# Editing a nanobody against a DUF7793 protein

The surface covered by this nanobody combines a helix, where exposed leucines lie among charged side chains, with neighboring strands and loops that carry aromatic and polar groups. It belongs to a DUF7793 domain-containing protein from Flavobacteriaceae. All structures and binding outcomes described here were predicted by computer, not measured.

Target sequence: MIKRAQNNFAEVWIENDILYFVYAPLENLSLKIAKNLLKLRLSIQNNKGYPILCDLREVIQADKEAMDYLAKEGSVQATAVALLVQYPHTKSTAQFYLSTSIPKVDTEVFEDKLKALEFLSNYPVKN

Starting nanobody: DVQLVESGGGLVQAGGSLRLSCAASGFTFSSYYMYWGRQAPGKGREWVSGINPDSSDTAYAKSVKGRFTISRDNAKNTLYLQMNNLKPEDTALYYCARDLRPDSHRPYWGQGTQVTVSS

A model of the two together, with the target as the first chain:
């Protein structure tokens, strides 16, 4: 059975022990939105840690405090994060996130979905 | 409507090979990323391998890399998994899966085919 949830900002689901986190089109990822989405993600994880495929391709920009929140509190119940980007500016934003907010879990940036999934396959679900 | 039917499983000795097939219908197969997953007894499902629509890129879980090969034939709507140098820990129900799109509410995967590797 696939666990799934969504709202106006993202859809999240778990398949093959990978959590997929796909942002809707967003001009700006604010702290308020980041907190809302953490609750959404945690609602389907049944207190287990998952490797996360985080699809940022539709996010234009993000507030620094939202990025800091995601790197710290937003890393709860994550065993690793693959950030999927598509354009130079979303790639630059993701690299800025890695260098300045210092996420608590292994986090890498990918333009290739299959390489992102391959990276995540090295991180098992944790109880 | 959407159907994925796996075949090719069976009992094989360690070191042996099997080729799994997945026949797809009810959707535009050539437009989707496709995956193989497996579920060992008493364990959760794990991702095994993936392939993009035109076969230009493939990826594998560390535990099978170098031993398993994913491929597809878009003209026949069929996904394949060539499994070489099989080990007892590869024993599982193997299933194919279509990539779950954001606008989809149900996963699409088949019933699976059993692979049992004896020592």
């Amino acid at each position: 059975m696939i666990k799934r949830a969504q709202n106006n900002f993202a859809e999240v689901w778990i398949e093959n022990d990978i959590l997929y986190f796909v942002y809707a089109p967003l001009e700006n990822l604010s702290l308020k939105i980041a907190k809302n989405l953490l609750k959404l993600r945690l609602s389907i994880q049944n207190n287990k840690g998952y490797p996360i495929l985080c699809d940022l391709r539709e996010v234009i920009q993000a507030d620094k405090e939202a990025m800091d929140y995601l790197a710290k509190e937003g890393s709860v119940q994550a065993t690793a994060v693959a950030l999927l980007v598509q354009y130079p500016h979303t790639k630059s934003t993701a690299q800025f996130y890695l260098s300045t907010s210092i996420p608590k879990v292994d986090t890498e940036v990918f333009e290739d979905k299959l390489k992102a999934l391959e990276f995540l396959s090295n991180y098992p679900v944790k109880n | 409507d959407v159907q994925l039917v796996e075949s090719g499983g069976g009992l094989v000795q360690a070191g042996g090979s099997l080729r799994l097939s997945c026949a797809a219908s009810g959707f535009t197969f050539s437009s989707y990323y496709m995956y193989w997953g497996r579920q060992a007894p008493g364990k959760g499902r794990e991702w095994v391998s993936g392939i993009n629509p035109d076969s230009s890129d493939t990826a594998y879980a560390k535990s099978v890399k170098g031993r398993f090969t994913i491929s597809r034939d878009n003209a026949k709507n069929t996904l394949y998994l060539q499994m070489n140098n099989l080990k007892p820990e590869d024993t599982a129900l193997y299933y194919c899966a279509r990539d779950l799109r954001p606008d989809s509410h149900r996963p699409y995967w088949g019933q699976g085919t059993q692979v049992t590797v004896s020592s």

Residues are numbered sequentially along each chain, not by an antibody scheme. In the starting model, binder Y33 and A59 rested on target L114, binder Y35 on target L117, and the binder's framework W47 on target I18, L117, E118 and S121. Binder D57, K65 and D99 formed salt bridges with target K115, E118 and K113, respectively. Each variant was an edit of the running best nanobody, initially the starting design, and was compared with it.

## T58→I

This edit ranked lower. In the binder's CDR2, T58 had only grazed target L114 and K115. Isoleucine removed its hydroxyl and added bulk, and the binder could no longer be placed reliably, a result those faint contacts did not explain.

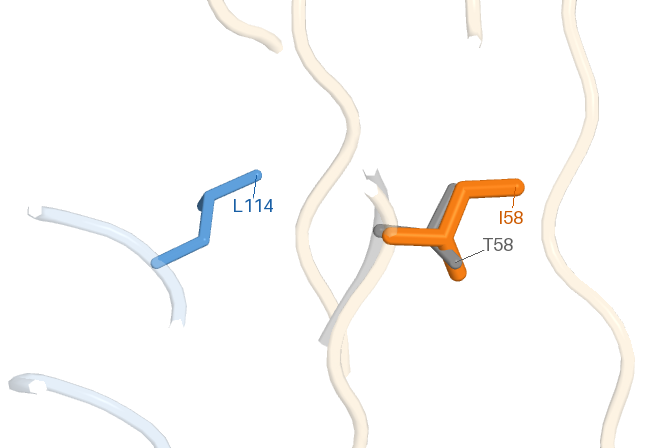
T58→I beside target L114, with the old side chain in gray, the new one in orange and the target's residues in blue. These views use one predicted model apiece and draw its polar contacts as dashes; the discussion ignores those that don't recur across predictions.

## Y35→W

The calculation disfavored tryptophan at this CDR1 position. Binder Y35 had lain against target L117, whereas the variant had no dependable binding geometry. The larger ring system may have fitted poorly where tyrosine sat.

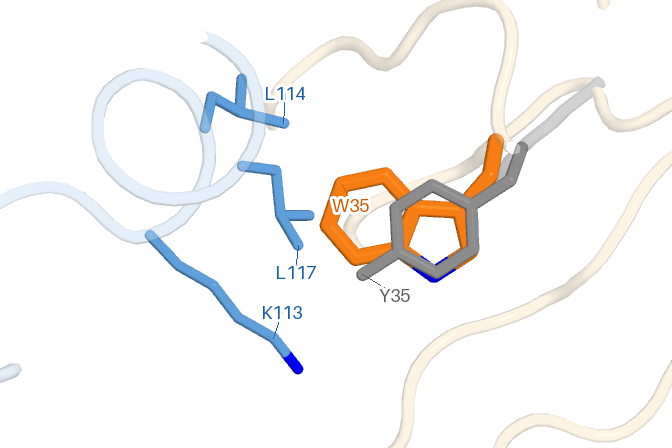
Y35→W with target K113, L114 and L117.

## D57→R

Reversing this CDR2 charge left the ranking about the same, so the edit was not kept. Binder D57 had touched target L114 and paired with K115, but lay near the like-charged target D112. Arginine exchanged those contacts for a salt bridge to D112, while binder W109 lost its packing against target E15. Gains and losses may have cancelled.

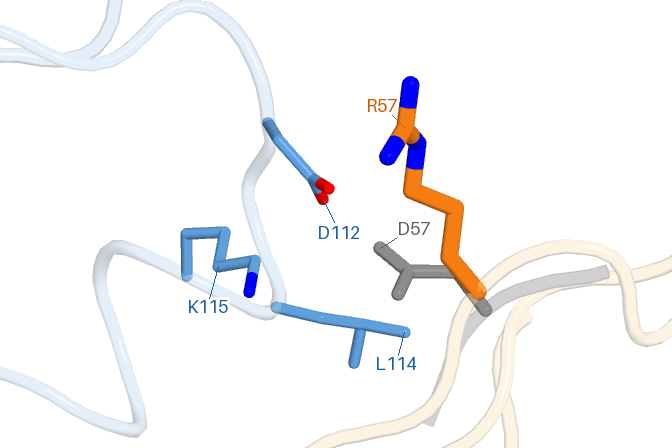
D57→R with target D112, L114 and K115.

## N52→D

Aspartate here was predicted to be damaging. Binder N52, in CDR2, had made only glancing contact with target L114, and the variant's placement was uncertain. Because the two side chains are similar in shape, the added charge or lost hydrogen-bond donor was a plausible cause.

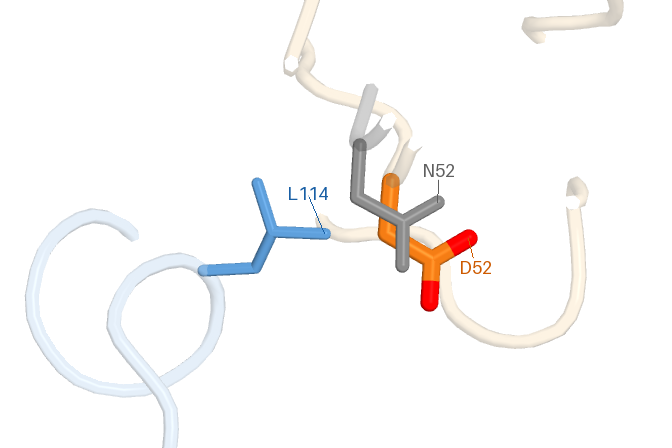
N52→D beside target L114.

## Y35→I

The isoleucine variant ranked below the running best. No trustworthy arrangement emerged to show whether it could replace binder Y35 against target L117. Isoleucine is hydrophobic but short and branched, so hydrophobicity alone was apparently insufficient.

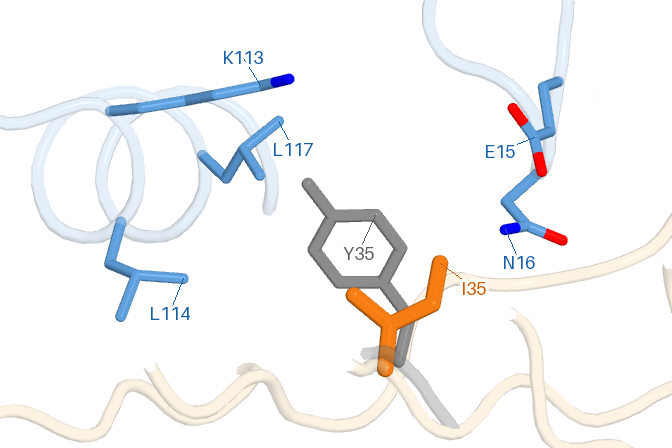
Y35→I with target E15, N16, K113, L114 and L117.

## Y33→F

This conservative CDR1 edit was disfavored. Binder Y33 had leaned on target L114, and although phenylalanine retained the ring, the modelled complex became unreliable. That suggested a role for the hydroxyl, which the packing contact did not reveal.

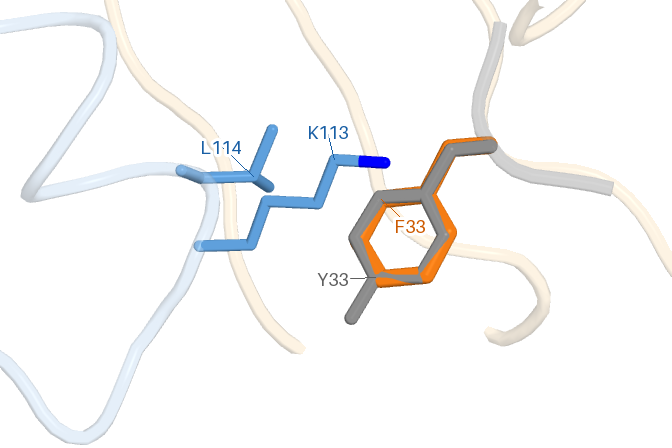
Y33→F with target K113 and L114.

## D57→H

Histidine ranked lower than aspartate, and left the binder's position unresolved. Being mostly neutral, it probably gave up the salt bridge to target K115 without gaining the one arginine had made to target D112.

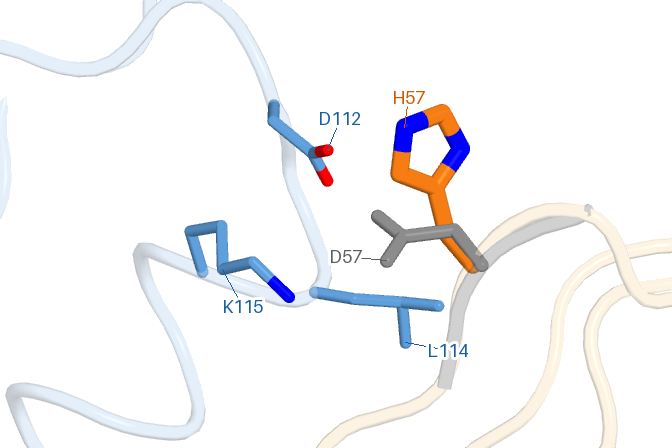
D57→H, with the variant overlaid on the earlier design's pose, near target D112, L114 and K115.

## P102→E

The prediction for this CDR3 edit was that it would be damaging. Binder P102 had skimmed target R4, E11 and V22, and the glutamate variant found no convincing placement. Losing proline's rigidity or bringing an acid near target E11 could each have contributed.

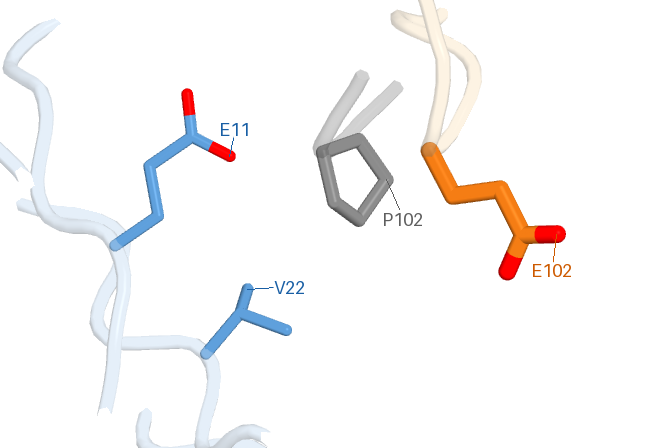
P102→E with target E11 and V22.

## S104→W

Tryptophan at this CDR3 site was disfavored by the calculation. Binder S104 had only brushed target R4. A large ring can fill spare room at an interface, but this variant yielded no credible complex, perhaps because the loop could not accommodate the bulk.

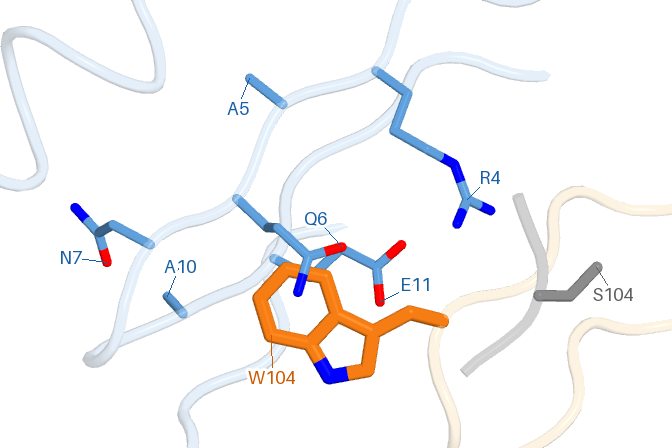
S104→W, with the variant overlaid on the earlier design's pose, near target residues including R4, N7 and E11.

## Y35→R

Arginine ranked lower. The packing of binder Y35 on target L117 gave way to an uncertain model, and a positive charge may have been unwelcome near that leucine and target K113. Taken with tryptophan and isoleucine, this suggested that the site suited tyrosine's particular shape and hydroxyl.

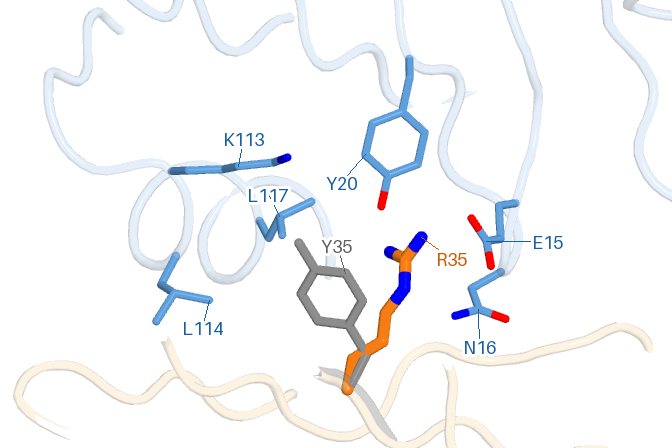
Y35→R, with the variant overlaid on the earlier design's pose, near target residues including K113, L114 and L117.

## T58→V

Valine was predicted to be damaging. The marginal contacts of binder T58 with target L114 and K115 offered little explanation, and the variant had no well-defined pose. Valine is about threonine's size, so bulk alone was unlikely to be the trouble.

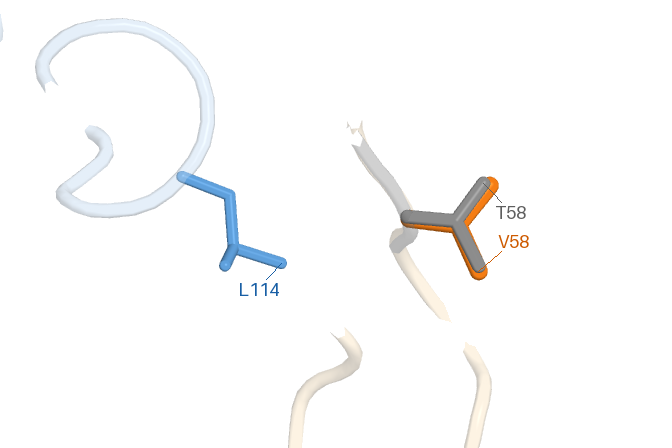
T58→V beside target L114.

## N52→H

The calculation disfavored this variant, leaving the starting design as the running best. Binder N52 had scarcely reached target L114, yet histidine, like aspartate, made the docking doubtful. Asparagine may have helped to shape CDR2.

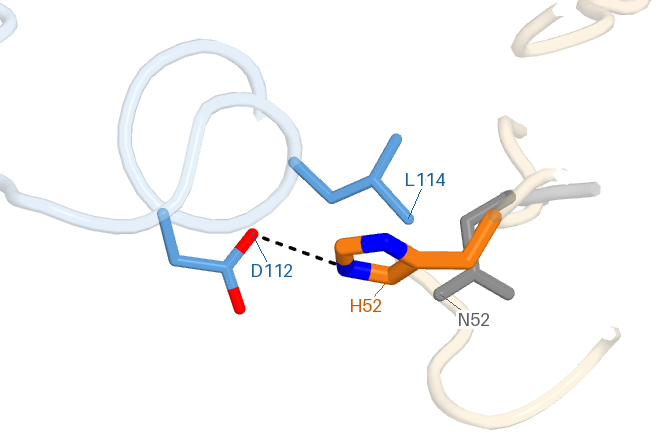
N52→H with target D112 and L114.

## R106→K

This CDR3 edit ranked higher and became the running best. Neither arginine nor lysine made a steady target contact. Elsewhere, binder K65 gained packing against target E118, while binder W47, L100 and W109 lost theirs against target I18, W13 and I2, respectively. These changes did not readily explain the improvement.

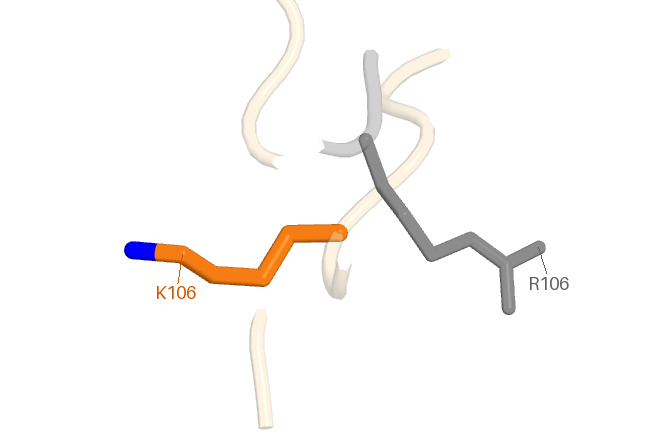
R106→K, with the old binder overlaid on the new pose and no target residue near enough to draw.

## I51→M

Methionine ranked far lower than the running best and was discarded. Binder I51, in CDR2, had hardly met target L114, but the variant could not be positioned with confidence. The branched isoleucine may have supported the loop from within the nanobody in a way flexible methionine could not.

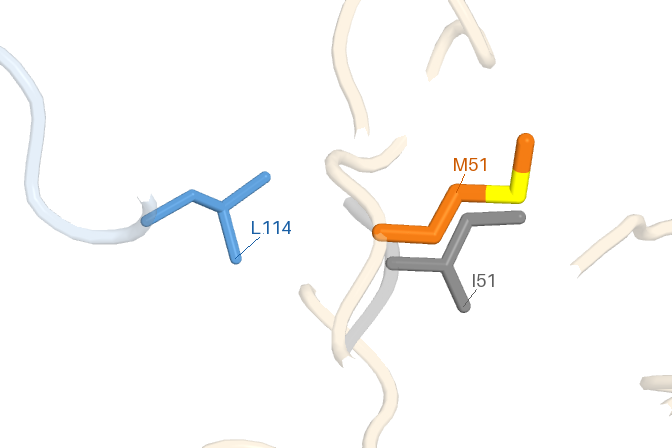
I51→M beside target L114.

## D57→S

Serine was predicted to be advantageous, making R106→K + D57→S the running best. It gave up aspartate's contacts with target L114 and K115, but replaced the like-charge encounter with target D112 by a hydrogen bond. Binder P102 and Y108 also settled against target I2, while binder K65 and L100 lost packing against target E118 and E15, respectively.

Removing the negative charge was probably not the whole reason, since arginine had been merely tolerated and histidine disfavored, albeit in the starting design. A small hydrogen-bond donor seemed the best partner for target D112.

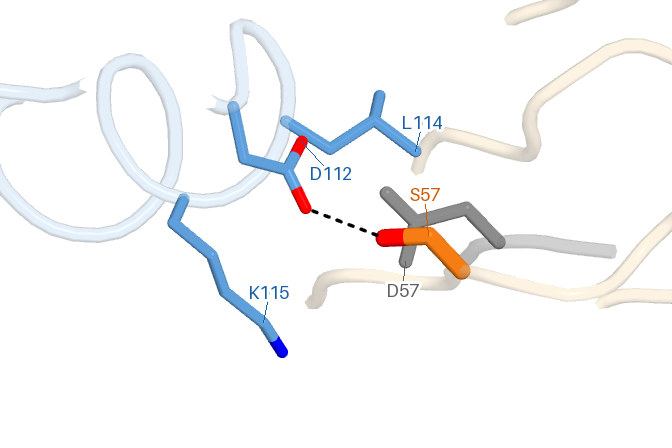
D57→S with target D112, L114 and K115.

## P107→L

The calculation strongly favored this CDR3 edit, and it was carried forward. Binder P107 had lacked a steady target contact, whereas leucine lay against target E15, and the pose shifted. Binder Y33 gained packing against target K113, binder Y35 a hydrogen bond to that lysine, and binder K62 a backbone hydrogen bond with target S121. Binder R101 lost its contacts with target E11 and W13, and binder P102 left target I2.

Although glutamate ends in a charge, its carbon stem offers a surface for leucine. Replacing proline also frees the backbone, so the gain may have come from reseating the binder as well as from the new contact.

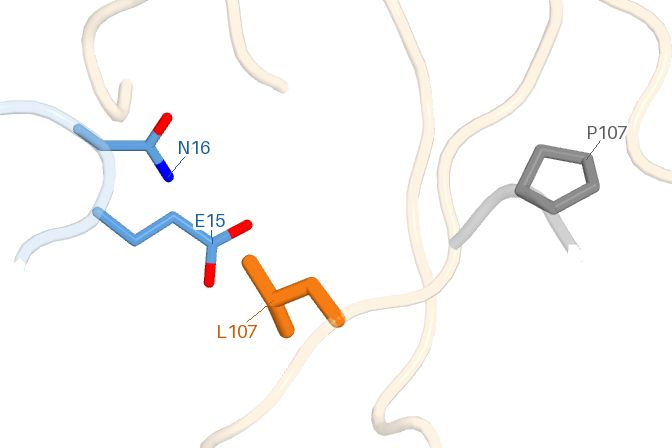
P107→L, with the old binder overlaid on the new pose, near target E15 and N16.

## T58→V on the edited nanobody

This time valine was tolerated, ranking about level with the running best, and was not adopted. Binder T58 now made a backbone hydrogen bond with target K115, which valine preserved, as expected of a bond that needs no side-chain hydroxyl. The same edit had been damaging earlier, so its effect appeared to depend on the surrounding design.

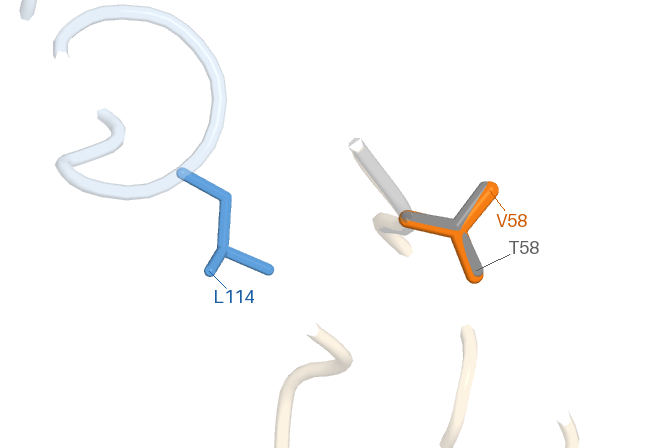
T58→V next to target L114.

## K106→Y

Tyrosine ranked lower, and lysine stayed. By this stage binder K106 rested on target W13 and formed a salt bridge with target E11, despite lying near the positive target R4. Tyrosine contacted target I2 and W13 but could not keep the bridge. Binder D103 also lost its salt bridge to target R57, and binder H105 its packing against target V22. The new ring apparently failed to compensate for these losses across CDR3.

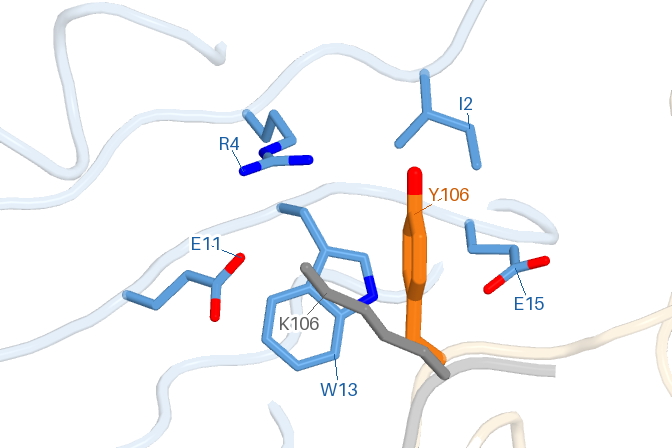
K106→Y with target I2, R4, E11, W13 and E15.

## D57→S + R106→K + P107→L

The best design overall combined these three edits. It ranked far higher than the starting nanobody, and its interface was predicted with confidence.

Final nanobody: DVQLVESGGGLVQAGGSLRLSCAASGFTFSSYYMYWGRQAPGKGREWVSGINPDSSSTAYAKSVKGRFTISRDNAKNTLYLQMNNLKPEDTALYYCARDLRPDSHKLYWGQGTQVTVSS

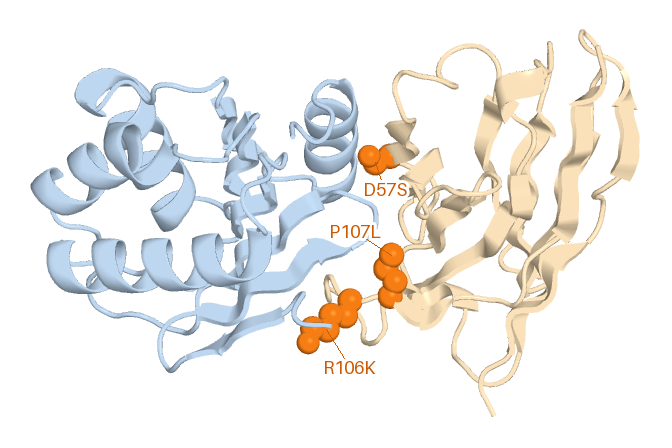
The whole final complex, with the target in pale blue, the binder in pale orange and the side chains changed from the start as orange spheres.

## What this target wants from a binder

Along the target's helix, the predictions favored aromatic cover for the leucines and polar partners for the charges. Binder Y33, Y35 and the small A59 covered target L114, while binder W47 spanned target L117, E118 and S121. Target K113 was held by binder Y33, Y35, D99 and a backbone hydrogen bond with S104, and target E118 paired with binder K65. Opposite target D112, a small, neutral serine was the preferred choice at binder position 57.

Across the strands and loops, the predictions favored a CDR3 that mixed packing with complementary charge. That meant leucine at binder position 107 against target E15, and lysine at 106 between target E11 and W13. Binder D103 paired with target R57, binder H105 met target W13, Y20, V22 and D55, and the framework's W109 met target E15 and N16, although no edit tested those three positions.

The calculation disfavored the replacements tried for binder Y33, Y35, N52 and especially I51, as well as histidine at 57, glutamate at 102, tryptophan at 104 and tyrosine at 106. Hydrophobic side chains at 58 brought no gain. Most of these edits were tested before the pose shifted, so, as T58→V showed, each predicted preference is safest applied to the design in which it was found.